# Mutating an antibody Fv against UPF0102 protein BWY32_03497

The target is the bacterial UPF0102 protein BWY32_03497: MKPYNTEADLITDGGLIYTVLARGKNMNKKELGSAGENLAENYLALNKFKILKKNYRTRFGEIDIIAFKENTIFFFEVKTRKSSNYGFANEAVNRLKLNRIMNTALRYINENKQISRFNMNFSLIAIQIEAGEIDIKIIPMN

The starting Fv, numbered sequentially along each chain: VH: QVQLQESGPGLVKPSETLSLTCTVSGGSINTPFYFWTWIRQSPGKGLEWIGHIYYSGSTNYNPSLKSRLTISIDTSKTQFSLKLSSVTAADTAIYYCVRTSLLGIFTIWGQGTMVTVSS VL: DIQMTQSPSSLSASVGDRVTITCQASQDIGDRLNWYQQKPGKAPKLLIYDADDLKTGVPSRFSGSGSGTDFTFTISSLQPEDIATYFCQHGNGKSAAFGGGTKVEIK

Here is the predicted structure of the unmutated complex.
Amino acid sequence: MKPYNTEADLITDGGLIYTVLARGKNMNKKELGSAGENLAENYLALNKFKILKKNYRTRFGEIDIIAFKENTIFFFEVKTRKSSNYGFANEAVNRLKLNRIMNTALRYINENKQISRFNMNFSLIAIQIEAGEIDIKIIPMN
Amino acid sequence: QVQLQESGPGLVKPSETLSLTCTVSGGSINTPFYFWTWIRQSPGKGLEWIGHIYYSGSTNYNPSLKSRLTISIDTSKTQFSLKLSSVTAADTAIYYCVRTSLLGIFTIWGQGTMVTVSS
Amino acid sequence: DIQMTQSPSSLSASVGDRVTITCQASQDIGDRLNWYQQKPGKAPKLLIYDADDLKTGVPSRFSGSGSGTDFTFTISSLQPEDIATYFCQHGNGKSAAFGGGTKVEIK
Repeated sequence: MKPYNTEADLITDGGLIYTVLARGKNMNKKELGSAGENLAENYLALNKFKILKKNYRTRFGEIDIIAFKENTIFFFEVKTRKSSNYGFANEAVNRLKLNRIMNTALRYINENKQISRFNMNFSLIAIQIEAGEIDIKIIPMN
Repeated sequence: QVQLQESGPGLVKPSETLSLTCTVSGGSINTPFYFWTWIRQSPGKGLEWIGHIYYSGSTNYNPSLKSRLTISIDTSKTQFSLKLSSVTAADTAIYYCVRTSLLGIFTIWGQGTMVTVSS
Repeated sequence: DIQMTQSPSSLSASVGDRVTITCQASQDIGDRLNWYQQKPGKAPKLLIYDADDLKTGVPSRFSGSGSGTDFTFTISSLQPEDIATYFCQHGNGKSAAFGGGTKVEIK
């Protein structure tokens, strides 16, 4: 038995992050979005969120990540940018988008009635990447 | 904003251990996104990578220094440290702590601290 | 182990001149080459990463090019505030190597 799990942590966490960053300029928009969702999932797990569902889709919309922490169900949109010059505030505060996310969340709750007793949060996970630096912020949408 | 600051004795006697601490402020050191790195700079050898530590405690060391080198991390104090044993005049340098991307890019540097090895 | 050979070791130029610094890797490193500026008494500052990507906030007169083993750093029009030593660097997350530096002075 290993006395500590340092190499496994690097392989599972750092290796995935390294792989995402190393693709850099070779990612199209969809690949960048998928990489961002993987980074967000890793970040949430490290901050003790329990991931309940990824890429939940209905005919009316989709939610990138559904997670639980401290008596609250979080419905996350994930946005990833390669430049700090773009403002996430304009993208996060789109009323039509918020309404679609909320309606989609209500369908998830109806399918999973046991979670209706918890608080609900709608947030953006904003990811900025430059020079291999990763800045992640959780920004409330409501 | 994240800032790094080196601290420790500026004068170390030959054969003794050089010991430095880097204090990280304005952010967490308990994160999978970065390495925490020591670099030194001397007139004779220029910039030299010493080694780094990951938040898990995993390290990579410059092979030329590995036998004398320990890098440690204390996530609760938001600090990481350097110990270099059996120092000689060749270890006289400015020592920097640096936040490093996983791609090996040195993005945030401390101001540096001068360490002189002298009798 | 990868070695970086940087040239020239020093240069003098006039304000407005184009300045070119080269860096050669001992083996193919793709685009994993970064450029730093170090002013006297200060820590190095990242200017360019991945051969040609300009760090946000760095003036556009700075640029980089190259891949594989041969890399070039350019200041298109030298300014007085560009007096500094410039370094190339390769890293891969396991180790790092630096060029010897180029001291840039104004005539």

Every structure and binding outcome here came from computation, and none was measured experimentally.

## 1. VH P32→V / VL R32→N / VL N92→D

The binder with VH P32→V / VL R32→N / VL N92→D was a weaker predicted hit than the reference, the starting design, which was kept. In CDR-H1, VH V32 preserved the proline's packing against target I17 and L46 and added L10. VL R32 lost a faint touch on target A22, and VL position 92 had no stable contact either way. These small changes did not explain the decline.

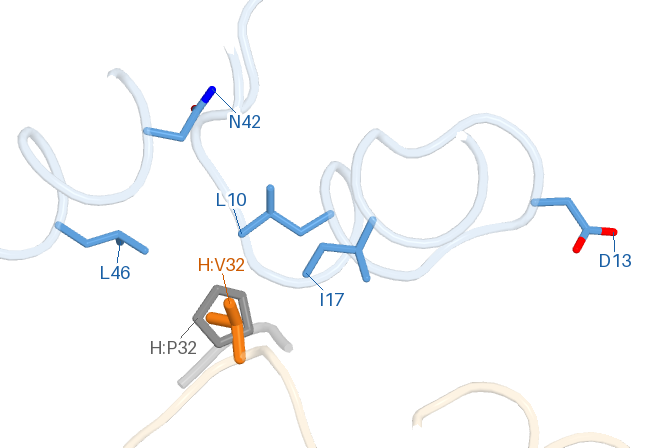
VH P32→V beside target L10, I17 and L46, with the old side chain gray, the new one orange and target residues blue. Throughout, dashed lines are the polar contacts of just the one model drawn; the discussion ignores those that don't recur across predictions.

## 2. VH F33→L / VL D50→E

With VH F33→L / VL D50→E in place, the binder was predicted to bind about as before, so the reference stood. VH L33 still met target I17 and I134 but no longer reached I136, suggesting that a smaller hydrophobe could do much of the ring's work. In CDR-L2, VL position 50 kept its hydrogen bond to target K25, made through the backbone.

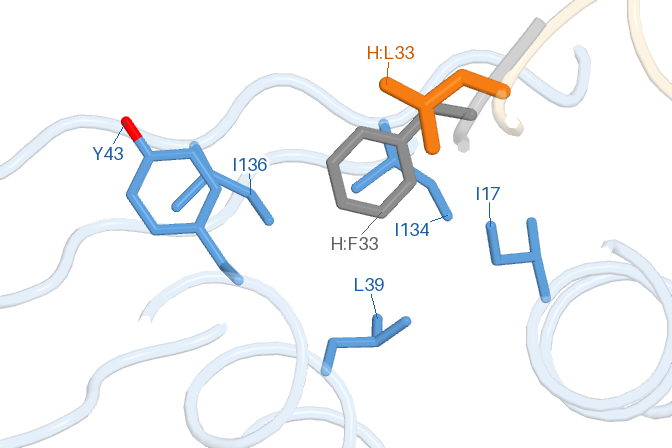
VH F33→L with target I17, I134 and I136.

## 3. VH G57→T / VH R99→L / VL K55→Y

With VH G57→T / VH R99→L / VL K55→Y, predicted binding went down sharply, and the mutations were dropped. The variant could not be placed reliably on the target. In the reference, VH R99 in CDR-H3 formed a salt bridge with target E133, VL K55 formed another with target E130, and VH G57 had no lasting contact. Removing both positive charges facing this acidic stretch was a plausible cause, though no single mutation could be blamed.

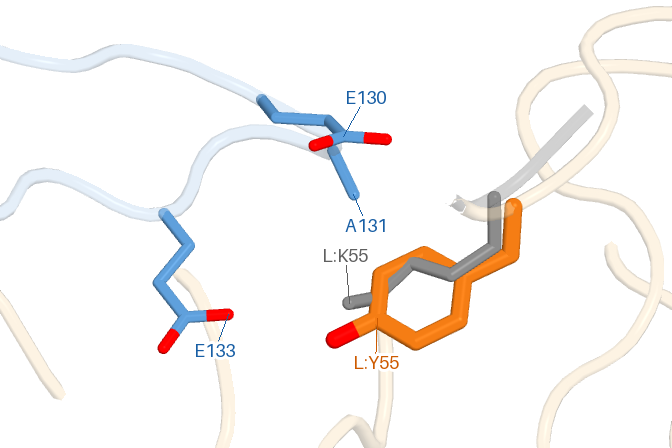
VL K55→Y near target E130, A131 and E133.

## 4. VH Y34→E / VL L54→Y / VL N92→V

The binder received VH Y34→E / VL L54→Y / VL N92→V, and the predicted outcome was a decline. The reference was retained. VH Y34 had lain against target E133 and hydrogen-bonded to the backbone of I134. Glutamate did neither, perhaps because it was repelled by target E133. The two VL positions had little or no contact to lose, but VH I105 also came away from target A131, and VL Y49 traded packing on target E130 for a hydrogen bond to the A131 backbone.

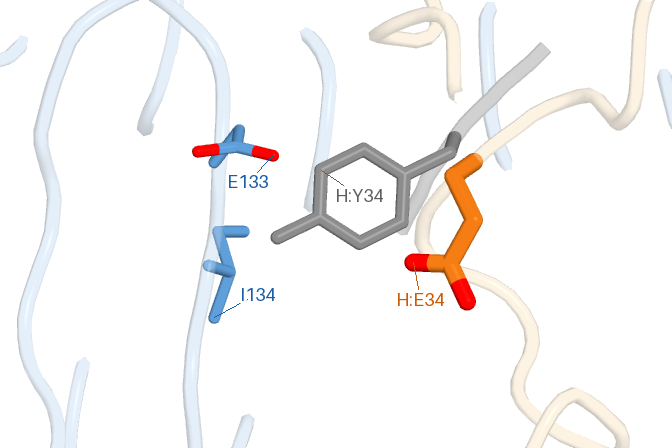
VH Y34→E with target E133 and I134.

## 5. VH L103→T

For VH L103→T, the predicted binding call was an improvement, and the variant became the reference. This CDR-H3 residue rested on helical target residues Y18, L21 and A22 both before and after. VL R32 now packed against target A22, while VL K55 lost its salt bridge to target E130. The smaller threonine may have let the Fv settle closer to the helix, although its own contacts did not account for the gain.

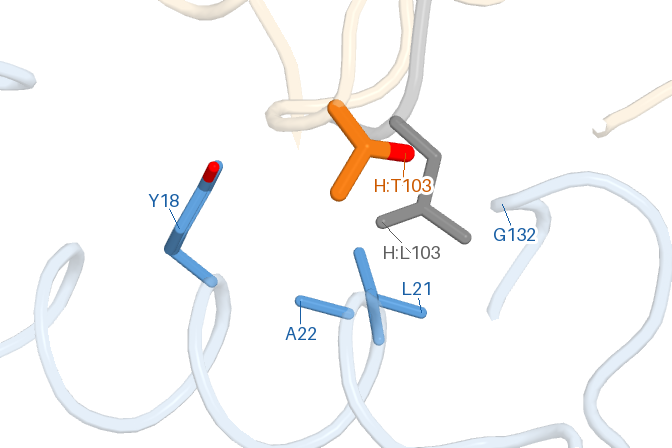
VH L103→T with target Y18, L21 and A22.

## 6. VH T103→Y / VL Y49→L

VH T103→Y / VL Y49→L was likely a major setback for predicted binding, and was discarded. No trustworthy pose emerged. Tyrosine may have been too bulky for the place VH T103 occupied against the target helix. The other mutation removed a framework ring that had packed on target E130 and A131, so either could have been responsible.

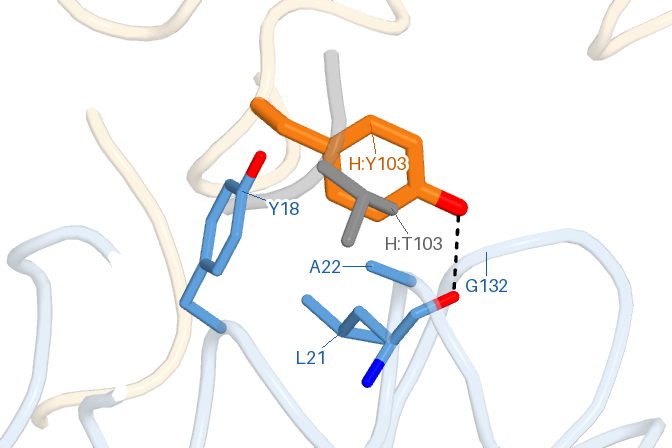
VH T103→Y near target Y18, L21 and A22.

## 7. VH P32→E / VH S58→G

The binder with VH P32→E / VH S58→G was a stronger predicted hit and replaced the reference. VH P32 had packed on target D13, I17 and L46. Glutamate instead hydrogen-bonded to target T12 and N42 and lay against G14 and L46. In CDR-H2, VH position 58 only grazed the target before and after.

The pose shifted. VH F33 and L102 left target I17, VH F33 picked up target Y18 and L39, and VH Y34 gained a hydrogen bond to target E133. VH T103 now faced target T19 and R23. The glutamate's hydrogen bonds plausibly anchored this arrangement, but added backbone freedom from the glycine could also have helped.

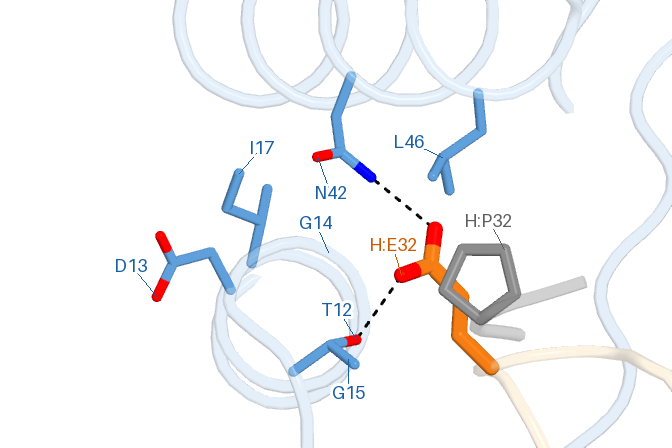
VH P32→E with target T12, G14, I17, N42 and L46.

## 8. VH T103→D

Once VH T103→D was introduced, the binder was predicted to hold the target more loosely, so threonine stayed. Aspartate left target T19 and R23 for Y18 and L21, rather than pairing with the arginine. The Fv moved back toward target I17, and VH E32 lost its hydrogen bonds to target T12 and N42. A charge was probably harder to accommodate against this partly hydrophobic helix face than a small neutral side chain.

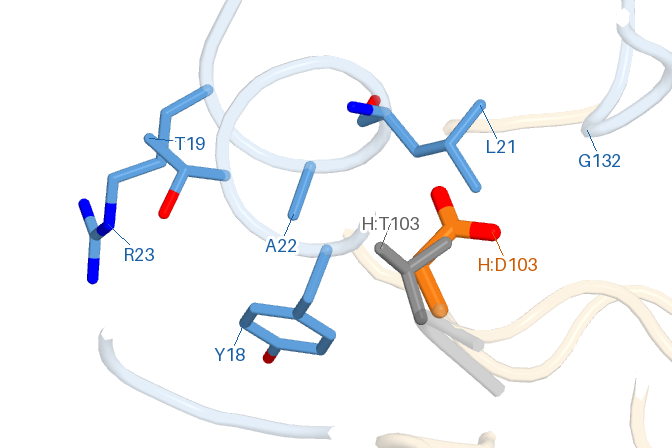
VH T103→D with target Y18, T19, L21 and R23.

## 9. VL Y49→N

With VL Y49→N, predicted binding fell steeply, and the reference was unchanged. Asparagine still touched target A131, as tyrosine had, yet the pose moved and VH E32 lost its hold on target T12, G14 and N42. The local contact did not explain so large an effect. The ring may have braced the Fv against the target loop, a role that would also fit trial 6.

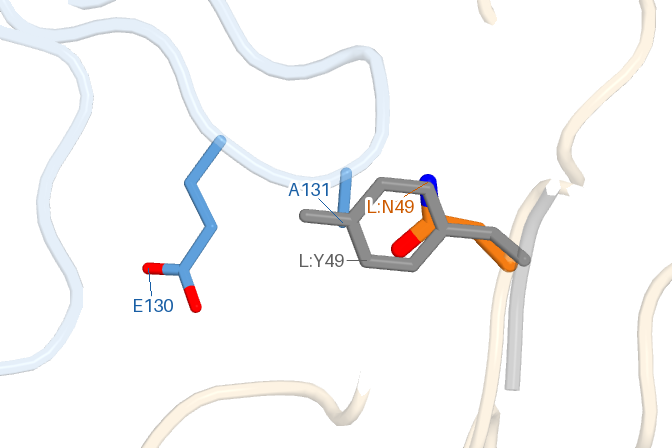
VL Y49→N with target E130 and A131.

## 10. VH F35→H

The mutation VH F35→H was made, and the predicted outcome was essentially no change. It was not carried forward. The CDR-H1 phenylalanine had packed against target L10 and I11, whereas the more polar histidine made no persistent contact. VL K94 also lost touch with target T6. Those contacts apparently contributed little.

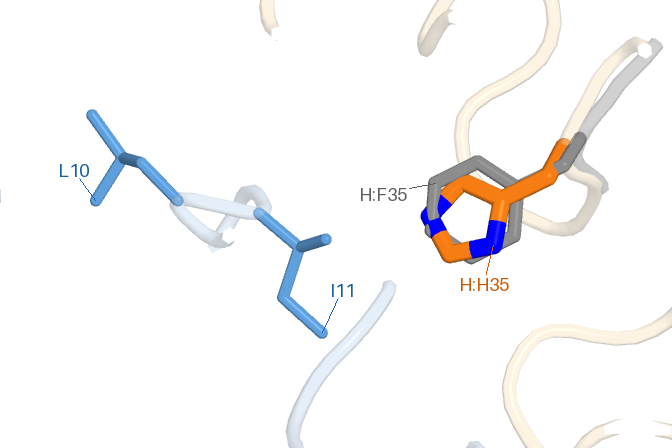
VH F35→H with target L10 and I11.

## 11. VH E32→V / VH T103→L / VL N92→D

For VH E32→V / VH T103→L / VL N92→D, the predicted call was much weaker binding, and the reference held. Valine could not make the glutamate's hydrogen bonds to target T12 and N42, and sat on I17 and L46. VH L103 returned to target Y18 and L21, while VL position 92 lost a slight touch on target E7. As the pose shifted, VH F33 exchanged target Y18 and L39 for I17 and Y43. Undoing features of both earlier gains probably outweighed the new hydrophobic packing.

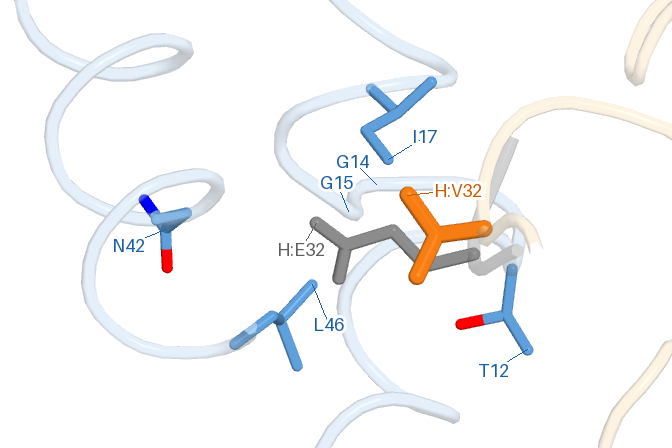
VH E32→V with target T12, I17, N42 and L46.

## 12. VH I108→N / VL D53→L / VL N92→D

VH I108→N / VL D53→L / VL N92→D was likely an improvement in predicted binding, and became the reference. In CDR-L2, VL position 53 swapped a salt bridge with target K25 for packing against it. Leucine can suit a lysine's long hydrocarbon stem, and may have eased the crowding of negative charges in this loop.

VH position 108 and VL position 92 lost marginal contacts with target E133 and E7, respectively, and VH Y34 and T107 lost hydrogen bonds to target E133. The contacts offered no clear reason for the gain, and none of the three mutations was tested alone.

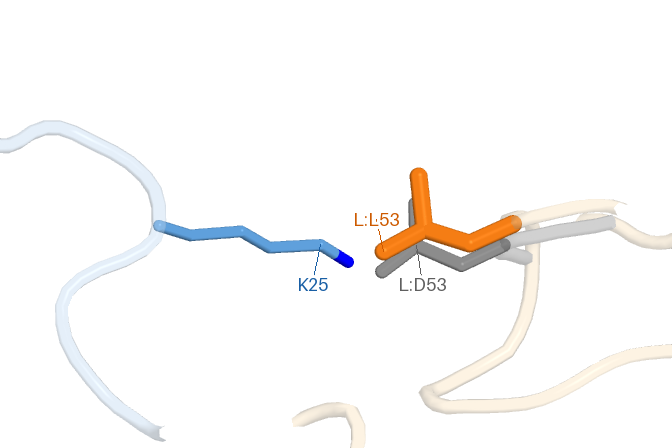
VL D53→L with target K25.

## 13. VH T59→W

The binder with VH T59→W was a comparable predicted hit to the reference, which remained in place. The CDR-H2 threonine had just brushed target L10, while tryptophan packed on N5 and E7. Extra contact with these polar residues near the target's N-terminus brought no evident benefit.

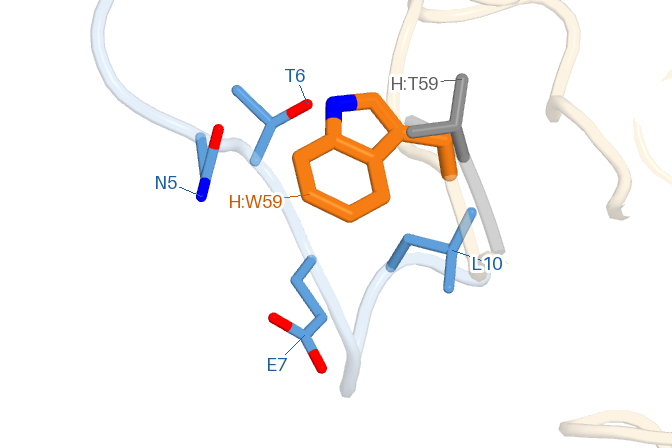
VH T59→W with target N5, E7 and L10.

## 14. VL Y49→N / VL L53→D / VL K94→H

Once VL Y49→N / VL L53→D / VL K94→H was introduced, the binder was predicted to bind far more loosely, and the set was rejected. VL N49 kept target A131 but lost E130. VL D53 restored its salt bridge to target K25, and in CDR-L3, VL H94 gave up the lysine's contact with target E7. The pose shifted, and VH E32 moved from target T12 and N42 to I17 and L46. VL Y49→N alone had caused a large drop in trial 9, making it the leading suspect.

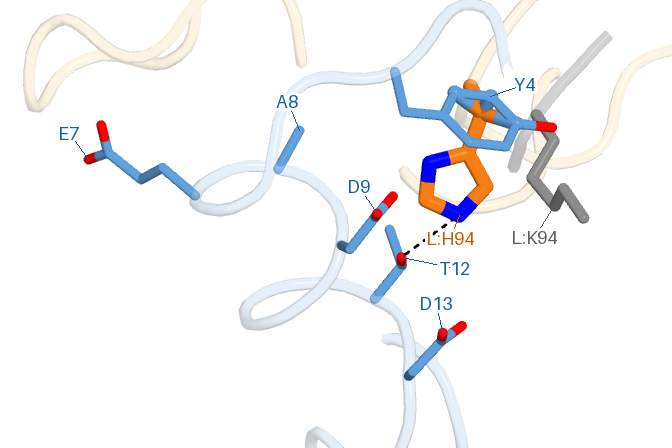
VL K94→H near target Y4, E7 and D9.

## 15. VH F35→Y

With VH F35→Y, predicted binding stayed about level, and phenylalanine was retained. Tyrosine kept the packing on target I11 and added both packing and a hydrogen bond with D9. An exposed hydrogen bond often just replaces one to water. Together with trial 10, this suggested a tolerant position.

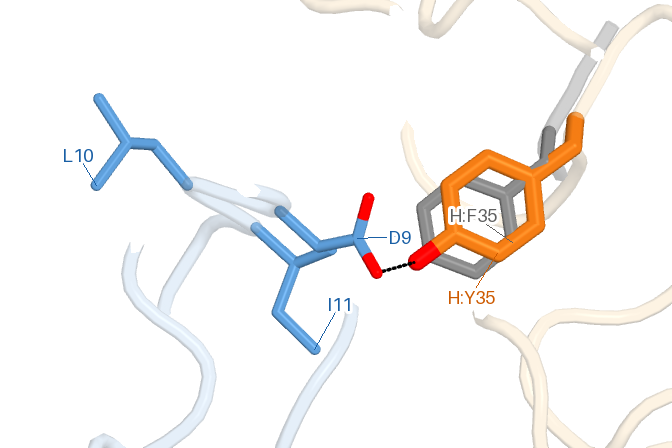
VH F35→Y with target D9, L10 and I11.

## 16. VH N60→D / VH L102→F

The binder received VH N60→D / VH L102→F, and the predicted outcome was a decline, leaving the reference as it was. VH L102 had fitted against target I11, G15 and Y18, whereas phenylalanine met I17 and Y18. VH position 60 lost only a glancing contact with target L10. The pose shifted, separating VH E32 from target T12 and VH F33 from target Y18. The ring may have been too large for the space over target G15, though the aspartate could not be excluded as a cause.

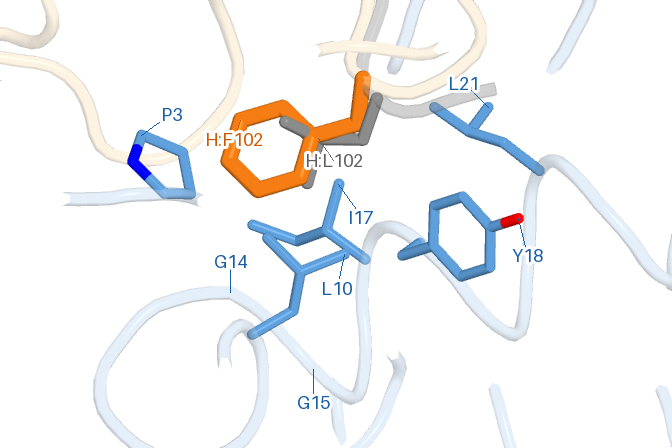
VH L102→F with target G15, I17 and Y18.

## 17. VH E32→Q / VH Y54→W

For VH E32→Q / VH Y54→W, the predicted call was weaker binding, and neither mutation was kept. Glutamine preserved the hydrogen bonds to target T12 and N42, so these did not require a charge. In CDR-H2, VH Y54 had packed on target L10, I11 and T12 and hydrogen-bonded to both the backbone and side chain of T12. Tryptophan lacked those bonds and touched only D9 and L10. VH F35 and L102 also lost target I11, and VH Y55 lost target T12. This pointed toward the tryptophan, without isolating it.

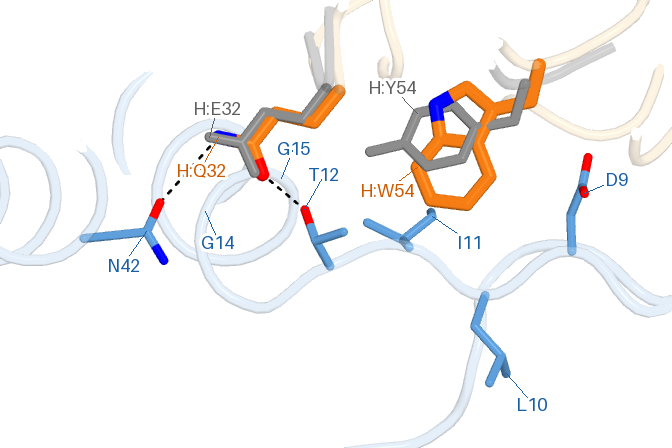
VH E32→Q / VH Y54→W with target D9, L10, I11, T12 and N42.

## The best design and what the target favors

The best design came from trial 12 and carried VH P32→E / VH S58→G / VH L103→T / VH I108→N / VL D53→L / VL N92→D. It was predicted to bind far better than the start, with a confidently modelled interface.

Its sequence: VH: QVQLQESGPGLVKPSETLSLTCTVSGGSINTEFYFWTWIRQSPGKGLEWIGHIYYSGGTNYNPSLKSRLTISIDTSKTQFSLKLSSVTAADTAIYYCVRTSLTGIFTNWGQGTMVTVSS VL: DIQMTQSPSSLSASVGDRVTITCQASQDIGDRLNWYQQKPGKAPKLLIYDADLLKTGVPSRFSGSGSGTDFTFTISSLQPEDIATYFCQHGDGKSAAFGGGTKVEIK

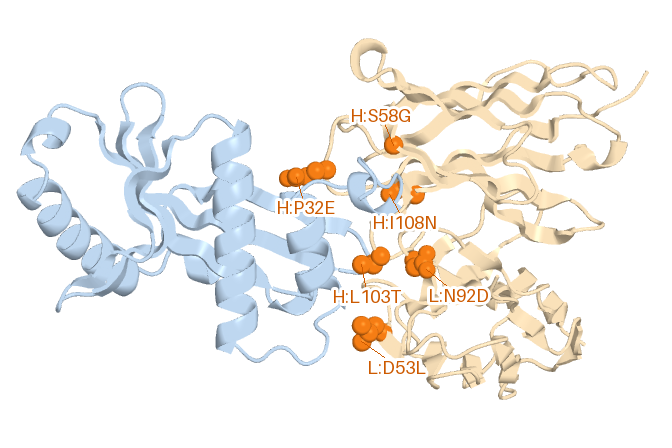
The final complex, with the target pale blue, the binder pale orange and side chains that differ from the start shown as orange spheres.

On the target's helical side, the predictions favored a long polar side chain at VH 32 to hydrogen-bond with target T12 and N42, supported by VH Y54 at target T12. They favored a hydrophobe at VH 33, leucine at VH 102 against target I11, G15 and Y18, and a small neutral residue at VH 103.

Along target E130 to I134, they favored keeping VH Y34, the positive charge of VH R99 and, most clearly, the framework ring of VL Y49. Target K25 was accommodated by acidic VL D31 and D52 alongside hydrophobic VL L53. Apart from VH 103 and VL 49, these preferences rested on contacts and combined mutations.

The predictions argued against replacing VL Y49 or placing an acid at VH 103, and less directly against an acid at VH 34 or larger rings at VH 54, 102 and 103. Extra contacts from VH 35 and 59 gained nothing evident, while shifts that drew the Fv back onto target I17 repeatedly accompanied weaker predicted binding.